Client: The target is a type II toxin-antitoxin RelE/ParE family toxin from Isosphaeraceae: MKYRVVVTARARADAVEAFRWMFERSPDAAARWYVGLEKAIAALAETPMRHPVAEEESEHLGIPLRQMLYGRRRGVHRILFSIEHDVVTLHFIRHGAQGPIEH

The starting antibody Fv is: VH: QVQLVESGAEVKKPGSSVKVSCKASGGIISDLDISWVRQAPGQGPEWMGGIVPSEGTAKYAPKFQGRVTITADDFAGTVYMELSSLRSEDTAMYYCAKLEHSTLNSYLDVWGKGTTVTVSS VL: QSVLTQPPSVSAAPGQKVTISCSGSSSIMRVIHISWYQQLPGTAPKLLIYDNNQRPSGIPDRFSGSKSGTSATLGITGLQTGDEADYYCGTRDMSIEYGQVFGGGTKLTVL

Predicted starting complex, target first:
Amino acid sequence: MKYRVVVTARARADAVEAFRWMFERSPDAAARWYVGLEKAIAALAETPMRHPVAEEESEHLGIPLRQMLYGRRRGVHRILFSIEHDVVTLHFIRHGAQGPIEH
Amino acid sequence: QVQLVESGAEVKKPGSSVKVSCKASGGIISDLDISWVRQAPGQGPEWMGGIVPSEGTAKYAPKFQGRVTITADDFAGTVYMELSSLRSEDTAMYYCAKLEHSTLNSYLDVWGKGTTVTVSS
Amino acid sequence: QSVLTQPPSVSAAPGQKVTISCSGSSSIMRVIHISWYQQLPGTAPKLLIYDNNQRPSGIPDRFSGSKSGTSATLGITGLQTGDEADYYCGTRDMSIEYGQVFGGGTKLTVL
């Protein structure tokens, strides 16, 4: 079954903000990161349920959210998304060291 | 299927303001992300700004920041672009266009027919 | 952000093939998706290609797009006199939300 992947305005802004921060330091690293992110998001069209529930964020926001980890070690980002019917919706892209979504 | 139409052509004096409207047919404009793009004679398109209804906030190109205001009236089904402190360089064709998103990228998939703003002294 | 560069003009005979290039810095060209717009004389721009190589409904397959390295290419085969127009590449502006940047345009003459 193929899912339709939708990206919210907030998630798009998160991606660009992370890209801009990396671009200032290394344009090549930023480019590789962004290209890989697009591929990772597109891959959510296949078996998005394999990614674990983000329990704390789901409870805080009242929405059943899952997370996909993208990147390595200190550069890991958490892609927070929901699944409803045949649609995957990306809500946030957060750096792995960030605390819980704001209260 | 969605079509966009701008308000009619205008002739303005330097230092004044112009307010152009954009309406949709075949769809509801409050569901659309709308950009404003201008094109001076003999030149290519230039993005001025846009508005996303879900956010209610407009964003502007730095060149136009402080001179352009983009607003939406959901009741009237209309998006407006107002450009102030007009100069002769603002003489151009002005378009509203629908911004469409594809994952992390975007493009202008439907353009209005455009309206001319002429600034003459 | 990036400047998109296009040749100012190209020409070819009816029935032939032409390509129009769009180039920019390698760091930006790797991350952006290119769109192409056709502007017939006296008309508004019209989307021909999005996401580098996708055609909207109603665009014939003799229009094609590709992107490789620092360059994107619009290909037009079976040229018709009605293809005589200005062609612009465009992409999102990575520096501002909802922003768009365009190339300087290429005038296609069908001789």

How does it sit?

Consultant: All structures and binding effects here are inferred by computation, not observed. Numbering runs sequentially along each antibody chain. Heavy Leu104, in CDR-H3, nestles among the target's helical Arg12, Ala15, Tyr34, Leu37, Glu38 and Ile41. Light CDR-L1 and CDR-L3 cover target Phe19, Phe23 and Tyr34.

Client: Do heavy glutamate 55 to glutamine, heavy leucine 104 to valine and light serine 27 to glycine strengthen or weaken binding?

Consultant: They are predicted to weaken it greatly, leaving no reliable pose. Valine may be too short to replace leucine's packing, though the other mutations could contribute.

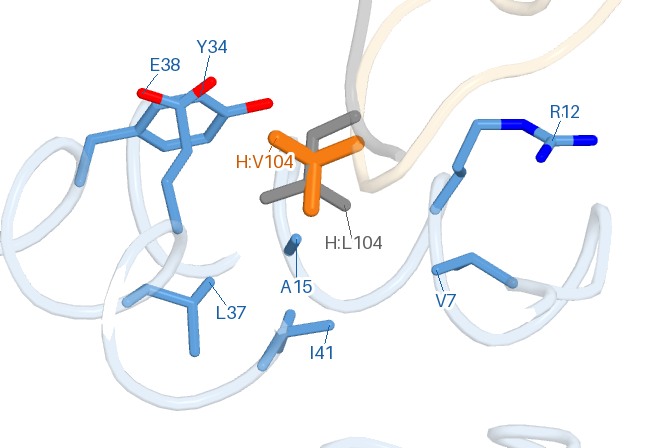
Heavy leucine 104 to valine near target Tyr34 and Ile41, with old side chain gray, new orange and target blue. These views use one predicted model apiece and draw its polar contacts as dashes; the text goes by what most predictions agree on, which may be fewer bonds.

Client: Is binding better after heavy histidine 101 to leucine, light arginine 92 to lysine and light methionine 94 to proline?

Consultant: No, it's predicted to be worse. Leucine and proline keep the old packing partners. Lysine hydrogen-bonds to target Tyr34 but approaches Arg12, which may repel it.

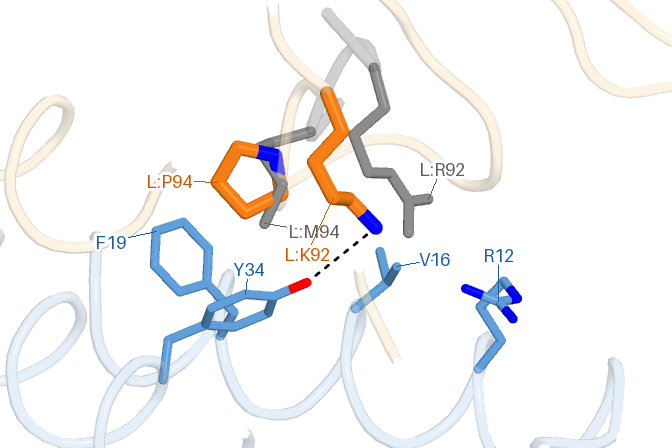
Light methionine 94 to proline and arginine 92 to lysine, with target Arg12, Phe19 and Tyr34.

Client: Could heavy leucine 104 to isoleucine, light isoleucine 28 to proline and light arginine 92 to tyrosine weaken the interaction?

Consultant: Yes, severely, the predictions say. The pose shifts, heavy Ile104 misses target Arg12, Ala15 and Ile41, and proline loses Phe23. Light Val31's packing disappears too.

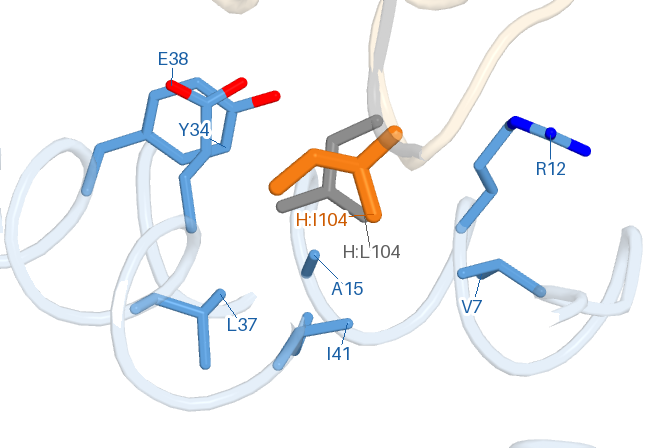
Heavy leucine 104 to isoleucine, with target Ala15 and Ile41.

Client: Explain whether heavy histidine 101 to glutamate with threonine 103 to tryptophan gains or loses affinity.

Consultant: It loses much predicted affinity, and no pose is dependable. The originals touch target Arg12 and Ile41, respectively; tryptophan might be too bulky there.

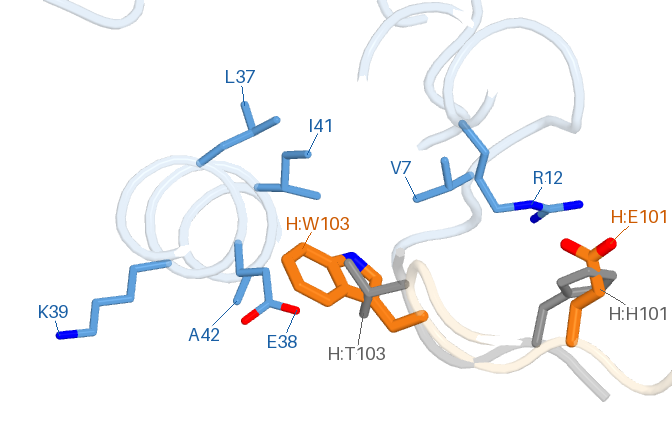
Heavy threonine 103 to tryptophan and histidine 101 to glutamate, with target Arg12 and Ile41.

Client: Are heavy leucine 104 to methionine and light serine 27 to threonine likely to hurt?

Consultant: No, predicted binding stays similar. Flexible, hydrophobic methionine keeps target Tyr34, Glu38 and Ile41 and reaches Val7, apparently a fair substitute. Threonine adds Phe23.

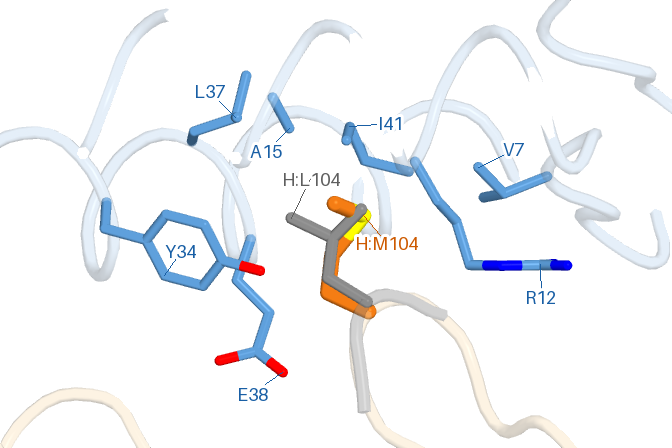
Heavy leucine 104 to methionine, with target Val7 and Tyr34.

Client: Do heavy threonine 103 to alanine, light serine 27 to alanine and light arginine 30 to leucine strengthen or weaken binding?

Consultant: Neither; predicted binding hardly moves. Heavy Ala103 gives up target Ile41, light Ala27 keeps Pro27, and leucine gains Ala31, perhaps compensating.

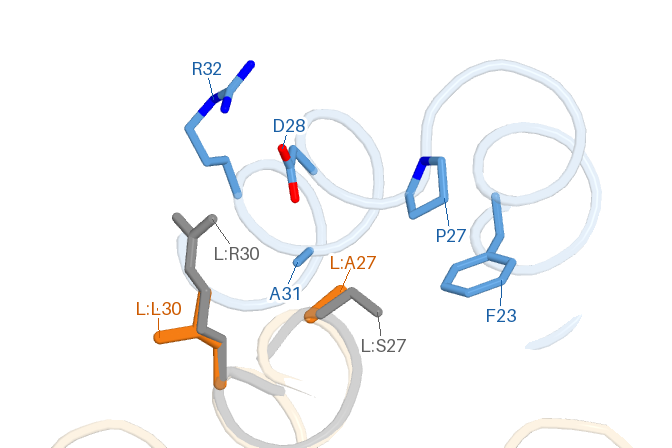
Light serine 27 to alanine and arginine 30 to leucine, with target Pro27 and Ala31.

Client: Is binding better after light isoleucine 28 to tyrosine, arginine 92 to tyrosine and glutamate 97 to arginine?

Consultant: No, it's modelled as worse. Light Tyr92 hydrogen-bonds to target Tyr34 and arginine meets Ala13, but losing isoleucine's hydrophobic contact with Phe23 may outweigh both.

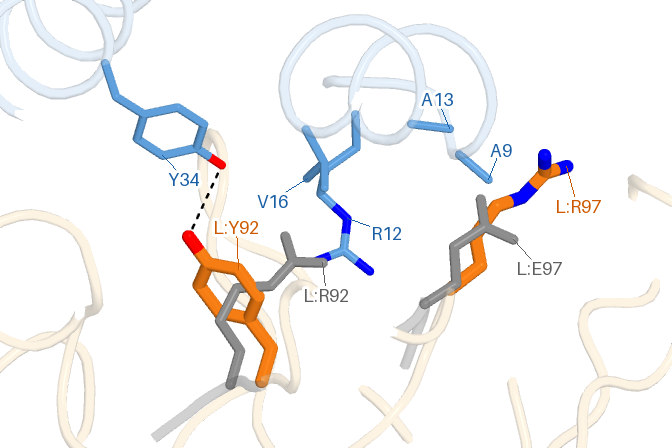
Light glutamate 97 to arginine and arginine 92 to tyrosine, with target Ala13 and Tyr34.

Client: Could heavy leucine 104 to asparagine, light isoleucine 28 to serine and light methionine 94 to leucine weaken the interaction?

Consultant: Yes, the predicted loss is large, without a credible pose. Two hydrophobic contact residues become polar, probably a poor match for this surface.

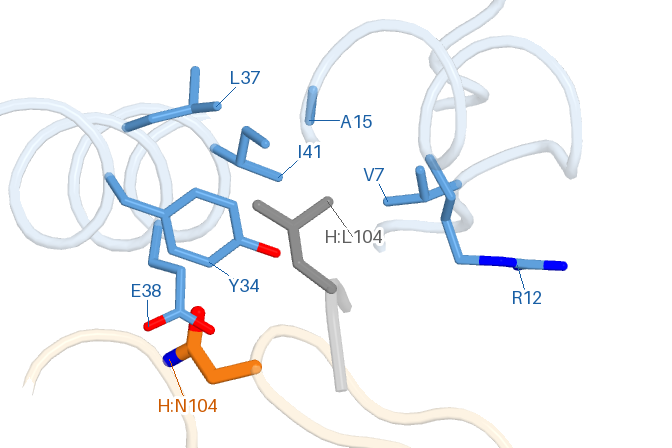
Heavy leucine 104 to asparagine, overlaid on the template's pose, near target Leu37 and Ile41.

Client: Does heavy threonine 103 to glutamine with light arginine 92 to glutamine gain or lose affinity?

Consultant: It gains predicted affinity and becomes the template. Heavy Gln103 only grazes target Ile41 and the strand at Val5 and Val7. Light Gln92 hydrogen-bonds to Tyr34, but so do lysine and tyrosine in weaker variants. Removing positive charge near Arg12 may also help.

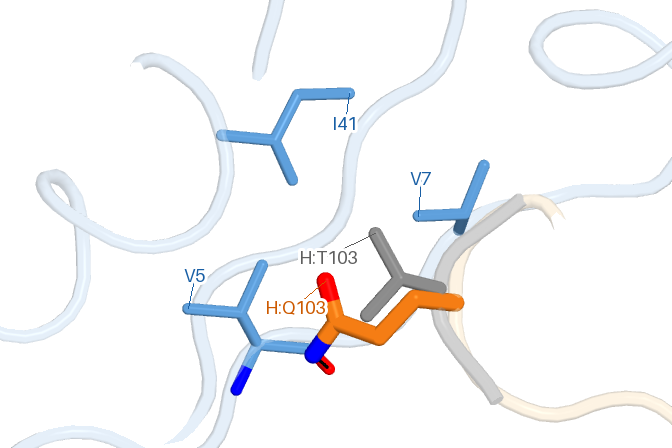
Heavy threonine 103 to glutamine, with target Val5, Val7 and Ile41.

Client: Are heavy glutamate 55 to aspartate, heavy histidine 101 to leucine and light serine 95 to arginine likely to hurt?

Consultant: Yes, according to the predictions. Shorter aspartate loses target Arg10, and leucine cannot make histidine's hydrogen bond to Arg12. Arginine's backbone bond to Arg20 apparently doesn't compensate.

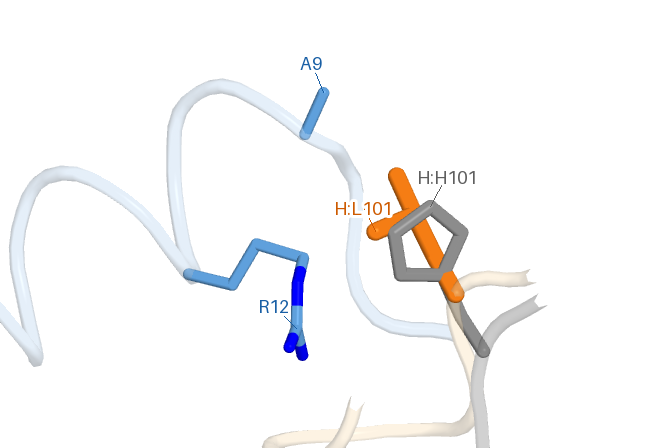
Heavy histidine 101 to leucine, with target Ala9 and Arg12.

Client: Do heavy leucine 104 to aspartate, light isoleucine 28 to valine and light valine 31 to aspartate strengthen or weaken binding?

Consultant: They are predicted to weaken it sharply; no convincing pose emerges. Both aspartates replace hydrophobic residues against target Tyr34, where burying charge is probably costly.

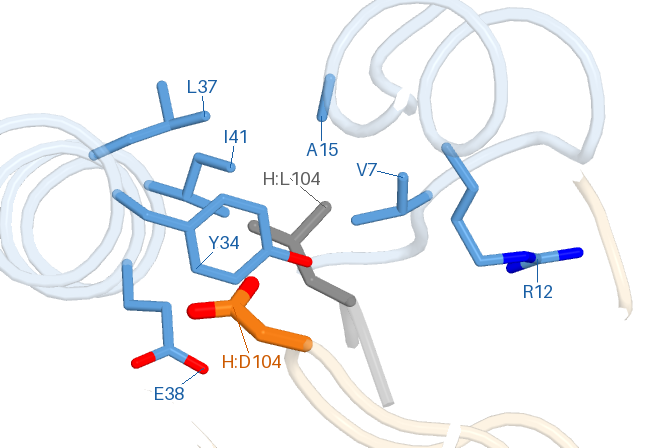
Heavy leucine 104 to aspartate, overlaid on the template's pose, near target Tyr34 and Glu38.

Client: Is binding better after heavy serine 54 to tyrosine and light arginine 30 to glycine?

Consultant: No, it's computed to be worse. Tyrosine, in CDR-H2, gains target Ala9 and Arg10, but glycine forfeits Ala31 packing and the template's salt bridge to Asp28, plausibly the greater loss.

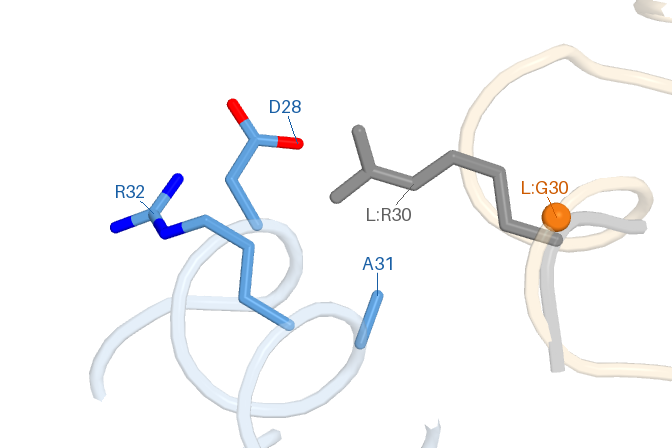
Light arginine 30 to glycine, with target Asp28 and Ala31.

Client: Could light glutamine 92 to phenylalanine and serine 95 to histidine weaken the interaction?

Consultant: Yes, that's the prediction. Histidine engages target Arg20, but phenylalanine trades the Tyr34 hydrogen bond for packing, perhaps a poor exchange.

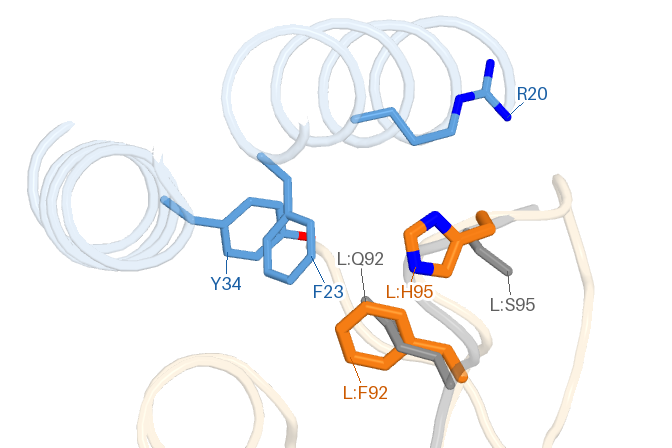
Light serine 95 to histidine and glutamine 92 to phenylalanine, with target Arg20 and Tyr34.

Client: Do heavy glutamate 55 to leucine, light glutamate 97 to phenylalanine and light tyrosine 98 to aspartate gain or lose affinity?

Consultant: They gain predicted affinity, making a new template. Leucine adds target Ala9 to its Arg10 contact. Phenylalanine covers Ala9, Arg12 and Ala13 and removes a negative charge near Glu17. Light Asp98, replacing an unengaged tyrosine, forms a salt bridge with Arg12, as does heavy Asp33. Packing and charge pairing may both contribute.

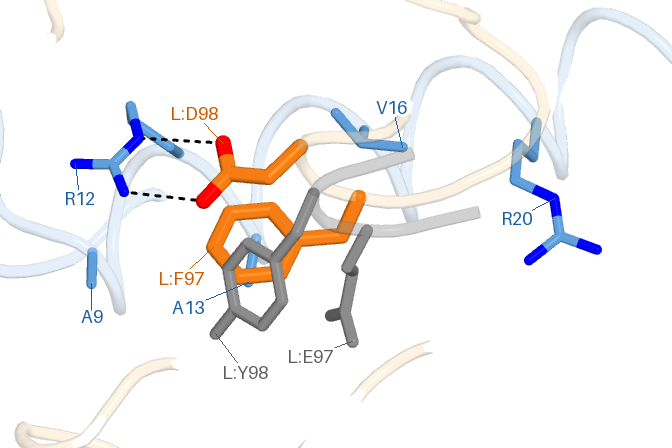
Light glutamate 97 to phenylalanine and tyrosine 98 to aspartate, with target Arg12 and Ala13.

Client: Are heavy leucine 55 to alanine, heavy leucine 104 to aspartate and light phenylalanine 97 to glycine likely to hurt?

Consultant: Yes, badly, in the predictions, with no trustworthy pose. The variant strips side chains covering target Ala9 and puts charge where leucine meets Leu37 and Ile41.

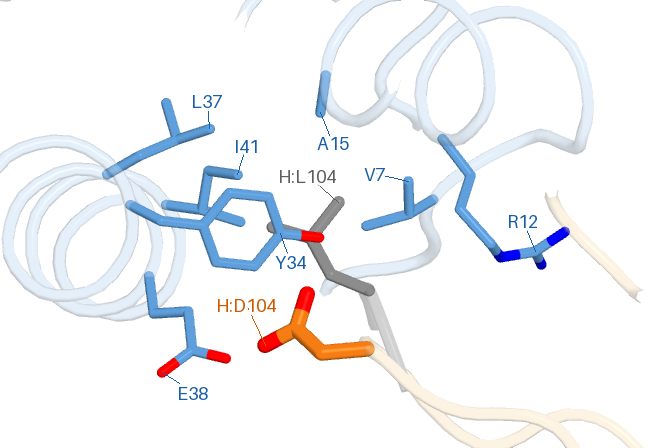
Heavy leucine 104 to aspartate, with target Leu37 and Ile41.

Client: Do light serine 27 to arginine and isoleucine 96 to phenylalanine strengthen or weaken binding?

Consultant: Neither; predicted binding holds steady. Arginine gains target Pro27 and a salt bridge to Asp28, possibly too exposed to matter. Phenylalanine, like isoleucine, only brushes Val16.

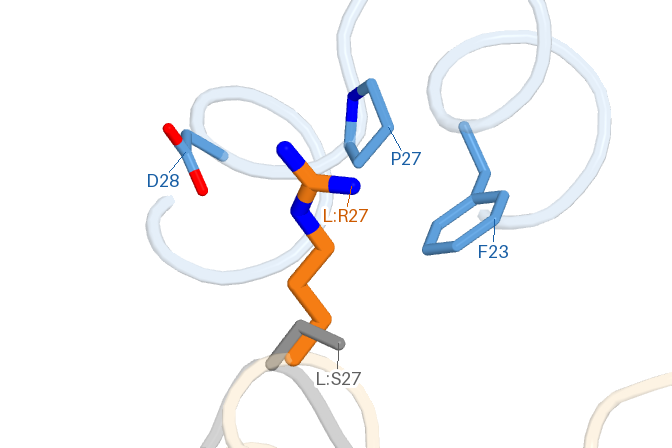
Light serine 27 to arginine, with target Pro27 and Asp28.

Client: Is binding better after heavy asparagine 105 to arginine, light serine 95 to arginine and light glutamine 100 to tyrosine?

Consultant: Yes, it's predicted to be better, and this becomes the template. The mutated residues' contacts are unchanged, so they don't explain it. Elsewhere, heavy Gln103 settles against target Val5 and Val7, and light Arg30 against Ala31.

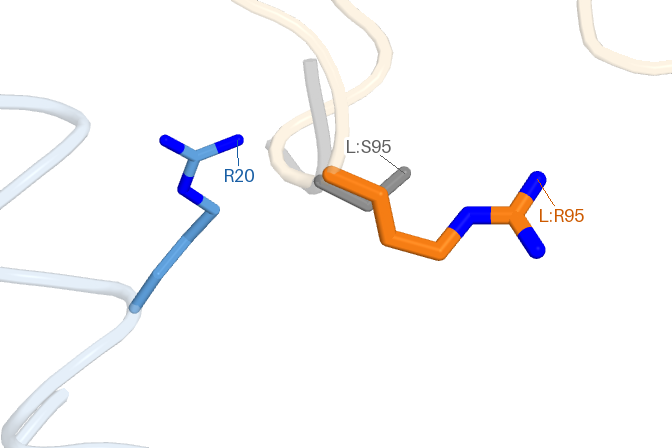
Light serine 95 to arginine, with target Arg20.

Client: Could heavy leucine 104 to tryptophan and light aspartate 98 to tyrosine weaken the interaction?

Consultant: Yes, predicted binding drops steeply. Bulky tryptophan reaches target Val7 and Leu90 but abandons Tyr34 and Leu37. Tyrosine hydrogen-bonds to Arg12, yet that residue loses both salt bridges and its bond to heavy His101.

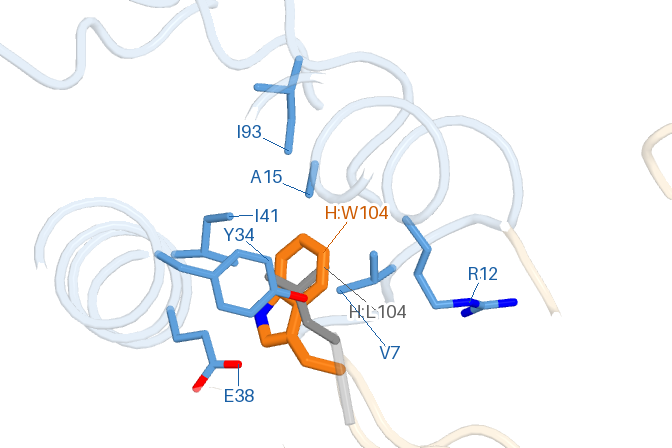
Heavy leucine 104 to tryptophan, with target Val7 and Tyr34.

Client: Which design is best overall?

Consultant: The current template, predicted to bind far better than the start: VH: QVQLVESGAEVKKPGSSVKVSCKASGGIISDLDISWVRQAPGQGPEWMGGIVPSLGTAKYAPKFQGRVTITADDFAGTVYMELSSLRSEDTAMYYCAKLEHSQLRSYLDVWGKGTTVTVSS VL: QSVLTQPPSVSAAPGQKVTISCSGSSSIMRVIHISWYQQLPGTAPKLLIYDNNQRPSGIPDRFSGSKSGTSATLGITGLQTGDEADYYCGTQDMRIFDGYVFGGGTKLTVL

It carries new heavy Leu55, Gln103 and Arg105, and light Gln92, Arg95, Phe97, Asp98 and Tyr100.

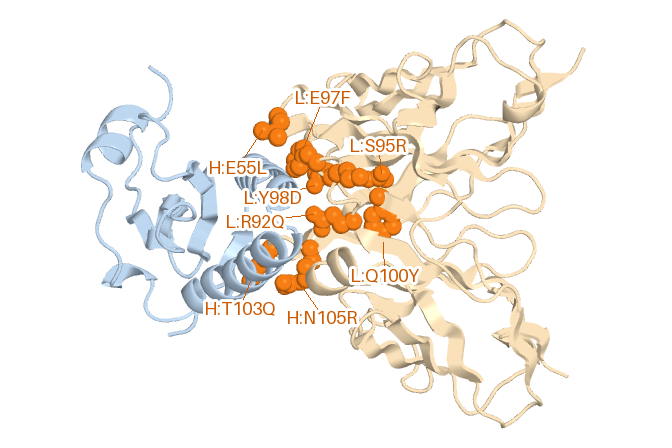
The final complex, with target pale blue, binder pale orange and changed side chains as orange spheres.

Client: What does this target want?

Consultant: The predictions favor leucine at heavy 104, with methionine tolerated, and hydrophobic light Ile28, Val31 and Met94 over the target's Phe19, Phe23 and Tyr34. Around target Arg12, they favor acidic heavy Asp33 and light Asp98, plus hydrogen-bonding heavy His101. Heavy Leu55 and light Phe97 supply nonpolar cover for Ala9, while light Arg30 pairs with Asp28.

They disfavor polar, charged, beta-branched or oversized residues at heavy 104, losing the Phe23 contact, and positive charge near Arg12. Because the mutations come in groups, each individual preference remains an inference.